Tuning a nanobody against a YlmC/YmxH sporulation protein

The target is a YlmC/YmxH family sporulation protein from Proteinivoraceae, or possibly one domain of it: MRISDLRNKEILNFNEGLLIGQFDDLEIDLEKGLIKSLIISGKRGFLGFFHDEPDIIIPWNKIIKIGHDVIIVDLSPNNEKDFKFEGEK

The starting binder is a nanobody of 123 residues: EVQVVESGGGLVQPGGSLRLSCAASGFTYTNTLTHIAWYRQAPGNQHERVAIIYALGITNYPDSVKGRFTISRDNAKNTGYLQMNSLKSEDTAVYYCARIVIDLDDGRLYTYWGQGTQVTVSS

Predicted complex (target, then binder):
Amino acid sequence: MRISDLRNKEILNFNEGLLIGQFDDLEIDLEKGLIKSLIISGKRGFLGFFHDEPDIIIPWNKIIKIGHDVIIVDLSPNNEKDFKFEGEK
Amino acid sequence: EVQVVESGGGLVQPGGSLRLSCAASGFTYTNTLTHIAWYRQAPGNQHERVAIIYALGITNYPDSVKGRFTISRDNAKNTGYLQMNSLKSEDTAVYYCARIVIDLDDGRLYTYWGQGTQVTVSS
Repeated sequence: MRISDLRNKEILNFNEGLLIGQFDDLEIDLEKGLIKSLIISGKRGFLGFFHDEPDIIIPWNKIIKIGHDVIIVDLSPNNEKDFKFEGEK
Repeated sequence: EVQVVESGGGLVQPGGSLRLSCAASGFTYTNTLTHIAWYRQAPGNQHERVAIIYALGITNYPDSVKGRFTISRDNAKNTGYLQMNSLKSEDTAVYYCARIVIDLDDGRLYTYWGQGTQVTVSS
């Protein structure tokens, strides 16, 4: 399977029941040749919009299933840790 | 056979209200998520999504109808609804219901459309 085939699939966050788009970037572990995460880039300020939305990072271990039309993921709300900083785990 | 049938359209004065229904039948639902959306198309225009309700209840609307239209669903009756208030002549269109079904076993996505119901807003 090519990465372009994965990029054509919609991503469903199972936790919220939402289609959250398609990934457009990857985080790679170059030492191991492994994919660490799929990334949905956030919106950039444009057309008079004021805000930049953060990237959505989907760790590989949060993928439940790579289906025919959708990639099903579980991005549980981890909002206290997401707003503070990594490393406290 | 899967069927999606809209109802509730009609002629209404500006400022009036209508409630559209989207009834579905013939589905065998095992391990699926279903979103319900409403689209409209006026003659000479491209179709426009005017509301969506996701499987767990999150909703979204374009600015053109936000605050005037409300989508809801009754899963026990397998029916979605579009409440349209403060109707304007610009809302005149054929309204189509779409049911977007995601099979959680194989990750396939299916879209089922109704036949459309006419909404006319005029004096």

The site combines hydrophobic strand residues of the target (Leu12, Leu18, Leu19, Val70 and Ile72) with loops around Phe14 and Asp69. The nanobody's first two binding loops, CDR1 and CDR2, lie along the target's Leu12 to Leu19 stretch, while CDR3 also reaches the segment from Lys65 to Val70. Numbering is sequential along each chain, with no antibody scheme applied.

All structures and binding outcomes here are computed predictions, not measurements. Each variant is made from the running best and compared with it.

L104K replaces a CDR3 leucine that rests against the target's Phe14. This mutation is expected to lower affinity sharply. No reliable pose emerges, so the lysine's contacts are unknown, but a charged side chain is plausibly a poor partner for that hydrophobic spot. The starting design remains the running best.

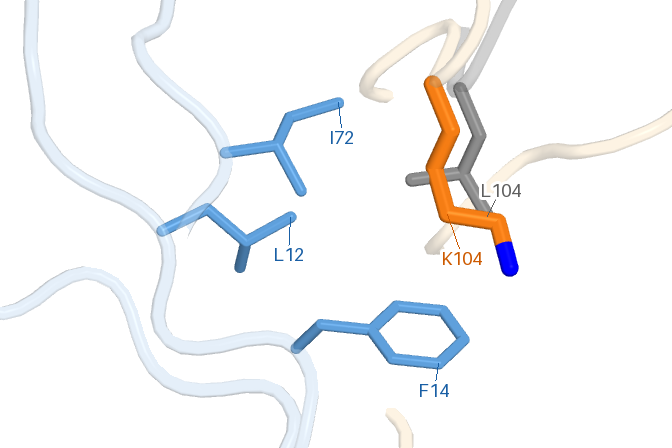
L104K overlaid on the earlier pose, with the old side chain in gray, the new one in orange, and the target's Leu12, Phe14 and Ile72 in blue. The close-ups each come from a single predicted structure, whose polar contacts are dashed; the text counts only contacts that most of the models share.

H35S shrinks a CDR1 histidine that lies against the target's Leu19. Predicted binding after the mutation: improved. Ser35 only grazes the target's Gly17, while contact with the target's Val70 passes from the binder's Ile102 to its Leu109. Since serine adds so little itself, removing the ring may let the loops settle better. H35S is carried forward.

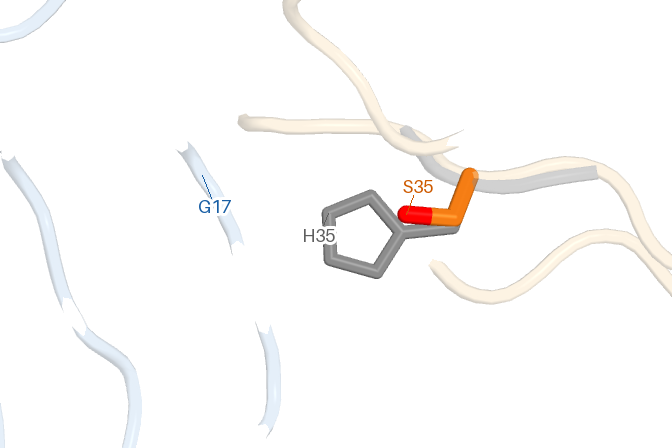
H35S beside the target's Gly17, with the old binder overlaid on the new pose.

Y54D puts aspartate in place of the CDR2 tyrosine that covers the target's Leu18. The prediction flags a large affinity loss. The complex cannot be placed with confidence, though a short, charged side chain would presumably lack the broad surface that a ring offers to leucine. Tyr54 stays.

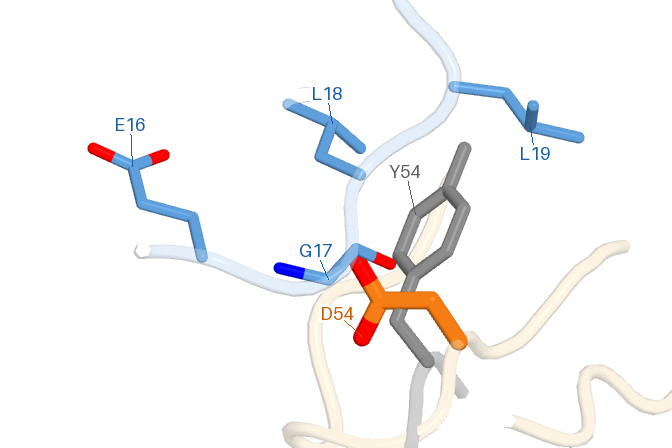
Y54D with the target's Glu16, Gly17, Leu18 and Leu19.

I102V/G107A changes two CDR3 residues. Ile102 touches the target's Leu12 and Leu19, and Gly107 forms backbone hydrogen bonds with the backbone of its Asp69 and Val70. The thing to know about this pair is that it strengthens the modelled interaction.

Ala107 keeps those bonds and adds contact with the target's Lys65, Gly67, Val70 and Ile72, while Val102 trades Leu19 for Val70. The binder's Tyr54, Arg108 and Leu109 pick up the target's Leu19, Asp69 and Glu10 respectively, although its Asp106 loses a backbone bond to His68. The new methyl may fill a small hollow and steady the loop, but neither mutation is tested alone. Both join the running best.

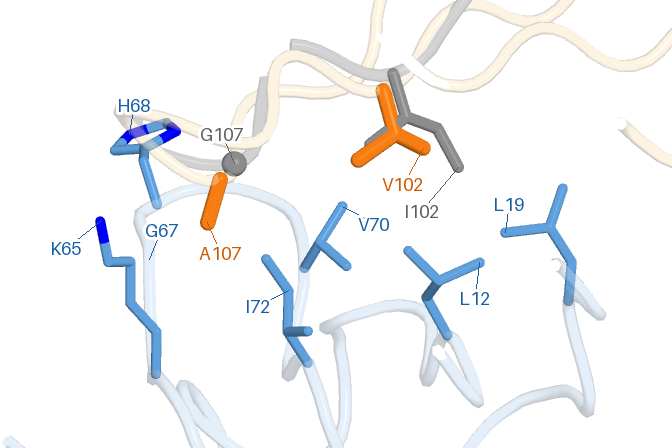
I102V/G107A among the target's Leu12, Leu19, Lys65, Val70 and Ile72.

S35F/D106E alters two lightly engaged residues: Ser35 brushes the target's Gly17 and Leu19, and CDR3's Asp106 skims its Lys65, Gly67 and His68. With both applied, binding is predicted to be reduced. Phe35 presses against Gly17 and Leu19, and Glu106 stays peripheral, but the binder's Val102 leaves the target's Leu12 and its Ile58 leaves Glu16. Bulk at position 35 may displace its neighbours, though the glutamate could also contribute. Neither is kept.

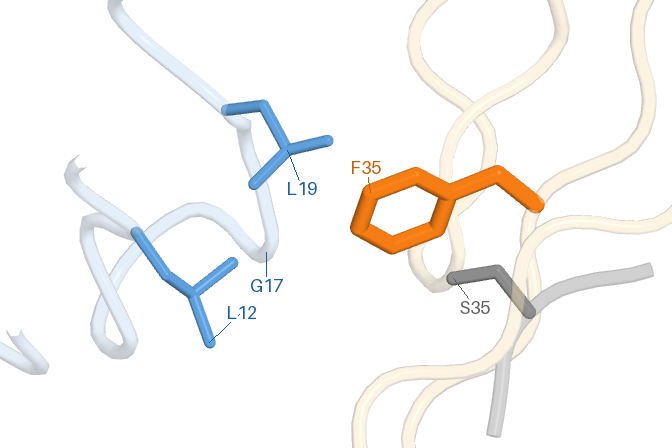
S35F with the target's Leu12, Gly17 and Leu19.

L109V shortens a CDR3 leucine that contacts the target's Glu10, Asp69 and Val70 and hydrogen-bonds to Asp69 through its backbone. This is expected to lower affinity greatly. There is no dependable pose to inspect, but valine, which branches closer to the backbone, may be unable to span the same surface. The leucine is retained.

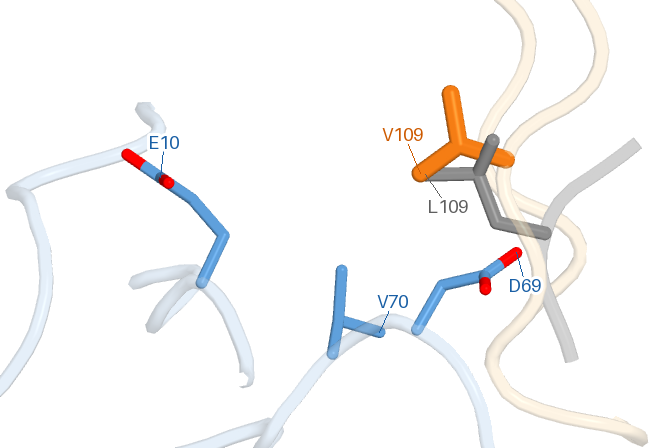
L109V with the target's Glu10, Asp69 and Val70.

Y54P replaces the CDR2 tyrosine, which now touches both Leu18 and Leu19 of the target. Computed binding after this mutation: much reduced. Pro54 reaches only Leu18, the binder's Ile58 loses that same leucine, and its Leu33 comes off the target's Leu12. Proline offers less surface and probably reshapes the loop as well. It is set aside.

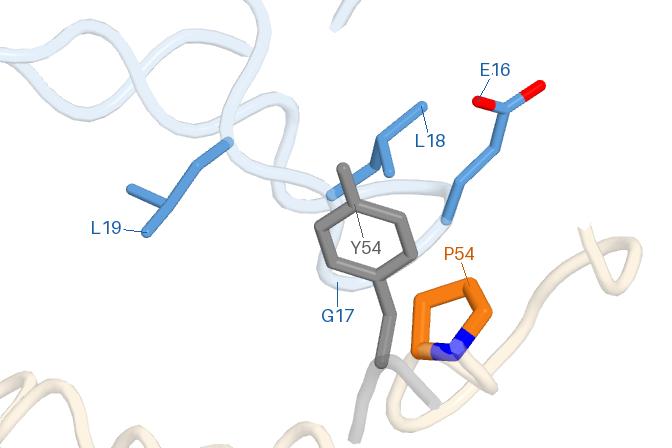
Y54P beside the target's stretch from Glu16 to Leu19.

L33Y enlarges a CDR1 leucine that sits on the target's Leu12 and Phe14. The prediction flags an affinity gain. Tyr33 keeps both contacts, adds the target's Gly17 and makes a hydrogen bond to the backbone of Phe14. Tyrosine seems to suit a spot where hydrophobic side chains lie beside an available backbone group. L33Y enters the running best.

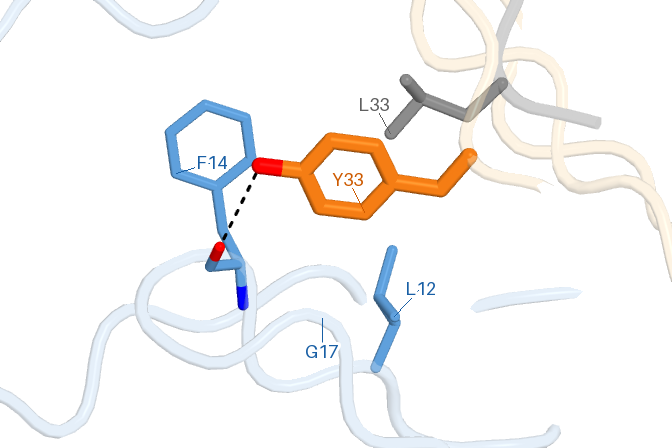
L33Y with the target's Leu12, Phe14 and Gly17.

Y54W/L104R changes the tyrosine over the target's Leu18 and Leu19, along with the leucine now touching its Phe14 and Phe85. The thing to know here is that the modelled interaction weakens greatly. Trp54 still meets both leucines, but Arg104 makes only glancing contact, and the binder's Ile100 in CDR3 loses Leu19. As with L104K, charge beside Phe14 is a likely problem, although tryptophan may share the blame. Both are dropped.

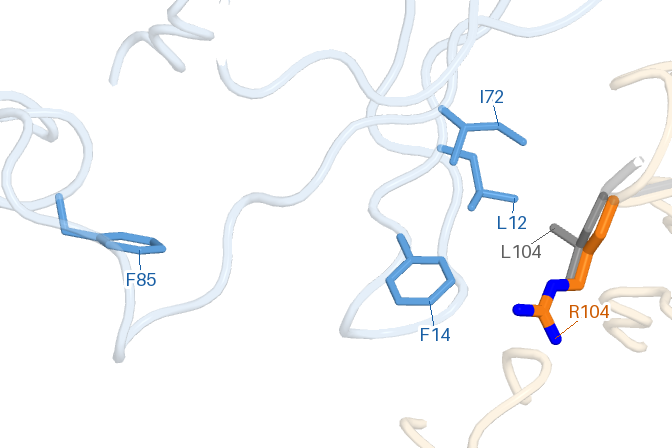
L104R among the target's Leu12, Phe14, Ile72 and Phe85.

L109H substitutes histidine for the leucine spanning the target's Glu10, Asp69 and Val70. With it applied, predicted binding is reduced. His109 still touches Asp69 and Val70, but the Glu10 contact and the backbone hydrogen bond disappear. A flat, polar ring perhaps seats this part of CDR3 less well. The running best is unchanged.

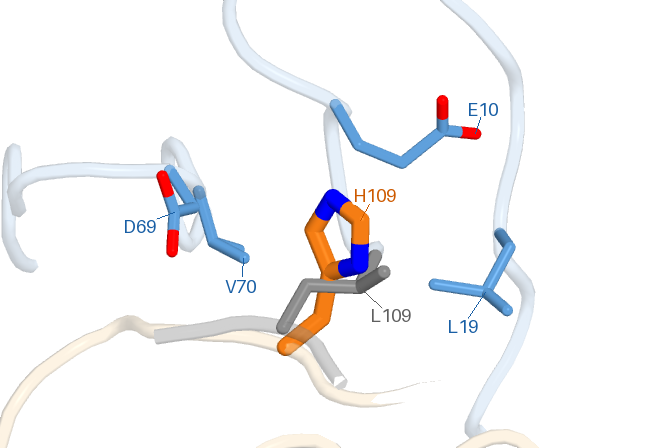
L109H with the target's Glu10, Leu19, Asp69 and Val70.

I58Y/L109N replaces that same leucine and a CDR2 isoleucine lying against the target's Glu16 and Leu18. The pair is expected to lower affinity. Tyr58 keeps its partners and adds the target's Lys89. Asn109 preserves the backbone bond but gives up Glu10, and the binder's Ile100 loses the target's Leu19. Less hydrophobic surface at 109 is a plausible cause, though it is not isolated. Neither mutation is adopted.

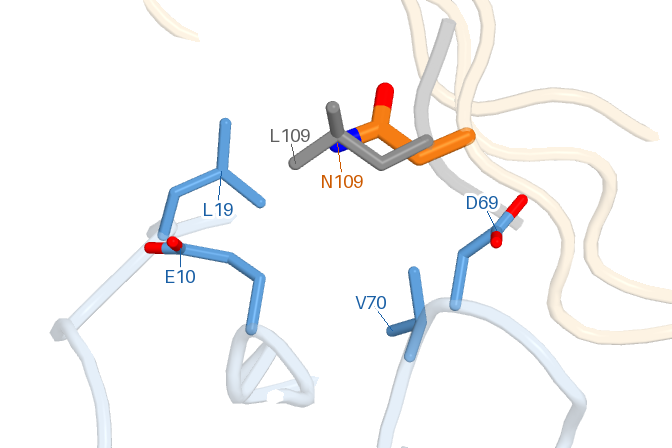
L109N near the target's Glu10, Leu19, Asp69 and Val70.

I58H changes only the isoleucine on the target's Glu16 and Leu18. Predicted binding afterwards: about the same. His58 touches the same two residues, suggesting that this partly polar spot does not insist on an aliphatic side chain. The running best keeps Ile58.

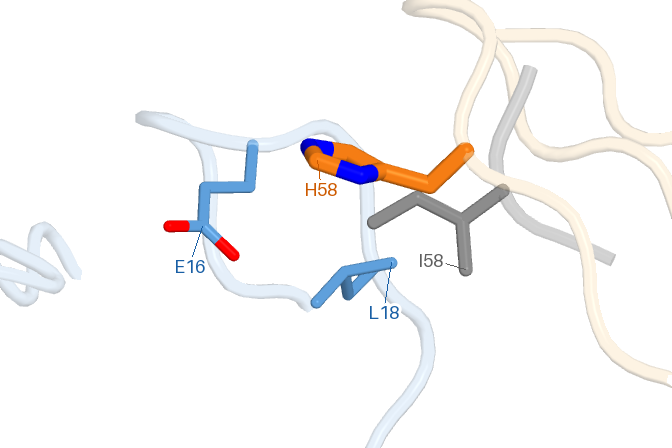
I58H with the target's Glu16 and Leu18.

L56I moves the branch point of a CDR2 leucine that lies over the target's Glu16 and Gly17. The prediction flags a large affinity loss. Ile56 retains only Glu16, and the binder's Ile100 parts from the target's Leu19. Glycine has no side chain, so lying close against it may demand a particular shape, though these small contact changes hardly explain so large an effect. Leu56 stays.

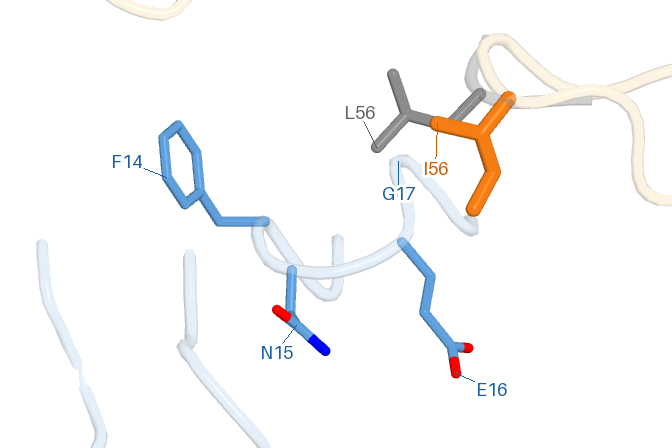
L56I beside the target's Phe14, Asn15, Glu16 and Gly17.

A107W/R108G alters neighbours in CDR3. Ala107 nestles against the target's Lys65, Val70 and Ile72, and Arg108 lies along its His68 and Asp69. What matters is that the computed interaction is far weaker. Trp107 loses both its contact and its backbone bond with Val70, and Gly108 scarcely reaches Asp69. The binder's Leu104 also leaves the target's Phe14, and its Asp105 loses a backbone bond to Lys65. Tryptophan may wedge the loop away while glycine loosens it. Neither is kept.

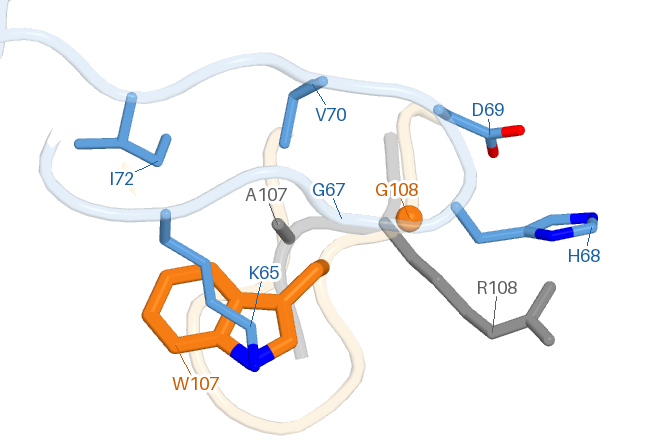
A107W/R108G with the target's Lys65, His68, Asp69, Val70 and Ile72.

Y33R/L56F replaces the tyrosine on the target's Leu12, Phe14 and Gly17 and the leucine on its Glu16 and Gly17. With both applied, modelled binding is reduced. Arg33 keeps the hydrogen bond to Phe14 but loses Gly17. Phe56 adds the target's Asn15, while the binder's Ile58 slips off Glu16. Arginine may cover this patch less well than a ring, or phenylalanine may crowd its neighbour. The running best stands.

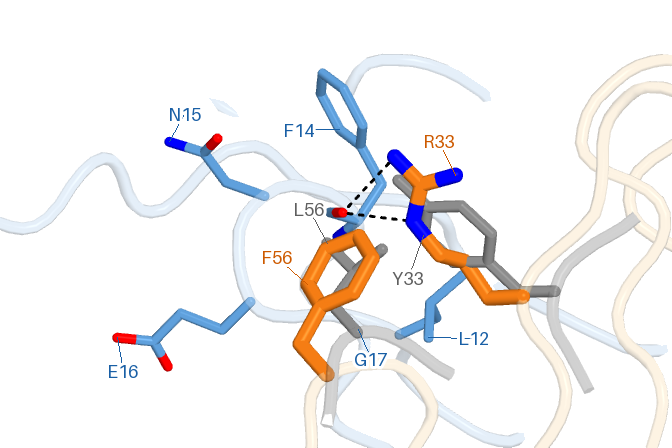
Y33R/L56F with the target's Leu12, Phe14, Asn15, Glu16 and Gly17.

Y54R/L56I changes two CDR2 residues that together cover the target from Glu16 to Leu19. The pair is expected to lower affinity severely. No trustworthy pose results. L56I is already costly alone, and a charge over the target's two leucines probably does not help. Both are discarded.

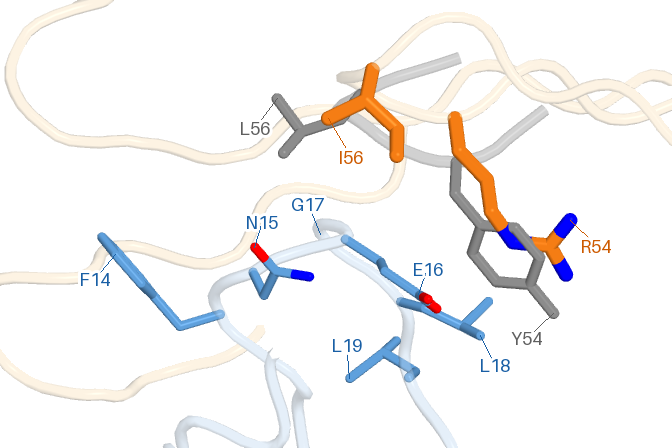
Y54R/L56I along the target's stretch from Phe14 to Leu19.

V102M/L109K lengthens the valine on the target's Leu12 and Val70 and swaps the leucine on its Glu10, Asp69 and Val70. The prediction flags a large affinity loss. Lys109 forms a salt bridge with Glu10, and Met102 touches Leu12 and Leu19, but neither holds Val70. The binder's Tyr54 and Ile100 both lose Leu19. The charge pair apparently cannot repay the disturbed hydrophobic packing, and neither mutation is carried forward.

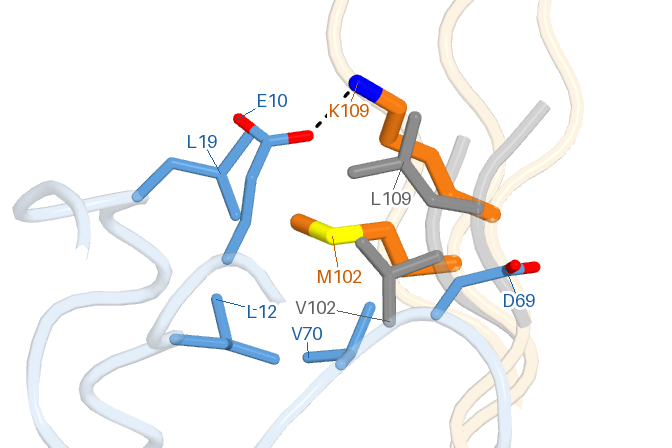
V102M/L109K with the target's Glu10, Leu12, Leu19, Asp69 and Val70.

I58F puts an aromatic ring where isoleucine meets the target's Glu16 and Leu18. The thing to know is that it leaves the predicted interaction about where it was. Phe58 has the same partners, which, together with I58H, suggests a tolerant position. Ile58 remains.

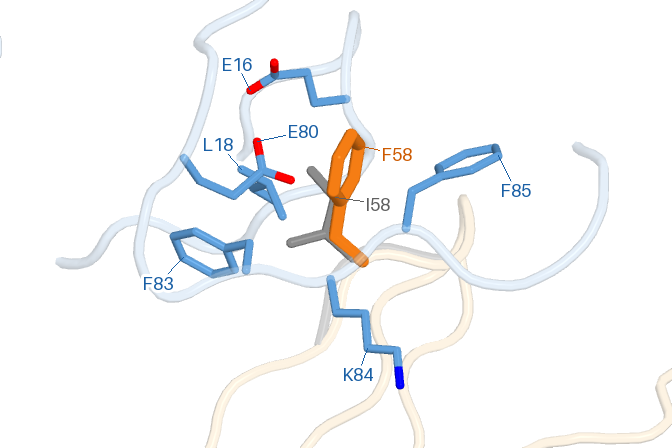
I58F near the target's Glu16, Leu18, Phe83 and Phe85, with the old binder overlaid on the new pose.

S35V/L109Y enlarges the serine that skims the target's Gly17 and Leu19 and the leucine across its Glu10, Asp69 and Val70. With these applied, binding is predicted to fall. Tyr109 reproduces leucine's contacts and Val35 only brushes Leu19, but the binder's Ile100 and Val102 lose the target's Leu19 and Leu12 respectively. Extra bulk at either position may nudge CDR3 out of place. The pair is not kept.

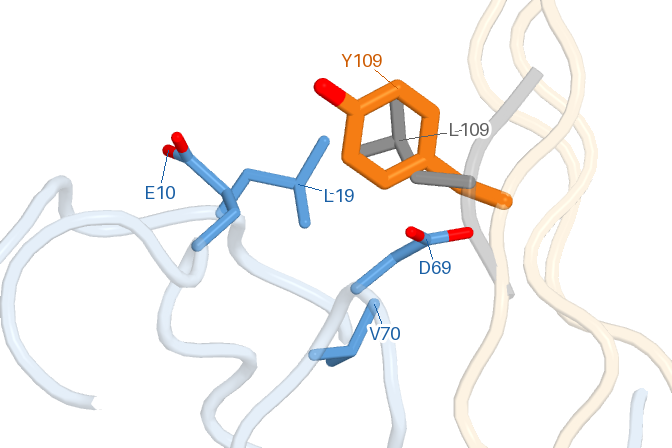
L109Y beside the target's Glu10, Leu19, Asp69 and Val70.

The best design overall is L33Y/H35S/I102V/G107A, which has a confidently modelled interface and is predicted to bind far better than the start: EVQVVESGGGLVQPGGSLRLSCAASGFTYTNTYTSIAWYRQAPGNQHERVAIIYALGITNYPDSVKGRFTISRDNAKNTGYLQMNSLKSEDTAVYYCARIVVDLDDARLYTYWGQGTQVTVSS

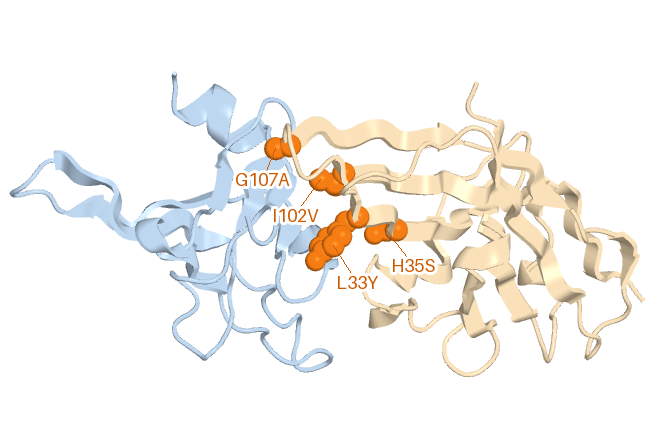
The final complex, with the target in pale blue, the binder in pale orange and the side chains that differ from the start as orange spheres.

The predictions favor a binder that covers this target's hydrophobic residues closely while making hydrogen bonds to its backbone. In CDR1, that means tyrosine at 33, which does both jobs around the target's Phe14, and a small residue such as serine at 35. In CDR2, they favor Tyr54 over the target's Leu18 and Leu19 and Leu56 against its Glu16 and Gly17. Position 58 is freer, accepting isoleucine, histidine or phenylalanine about equally.

In CDR3, Val102 and Ala107 are favored as a pair, with the backbone at 107 bonded to the target's Asp69 and Val70. Leucine is preferred at 104, against the target's Phe14, and at 109, where every variant carrying a replacement is predicted to bind less well. The binder's Ile100, Asp105 and Arg108 complete the interface.

The predictions argue against charge at 54 or 104, proline at 54, and branching next to the backbone at 56 or 109. Bulk at 35 or 107 also looks unfavorable, though that rests partly or wholly on paired mutations. A new contact, even a salt bridge, seems a poor trade if it disturbs the packing on the target's Leu12, Leu19 and Val70.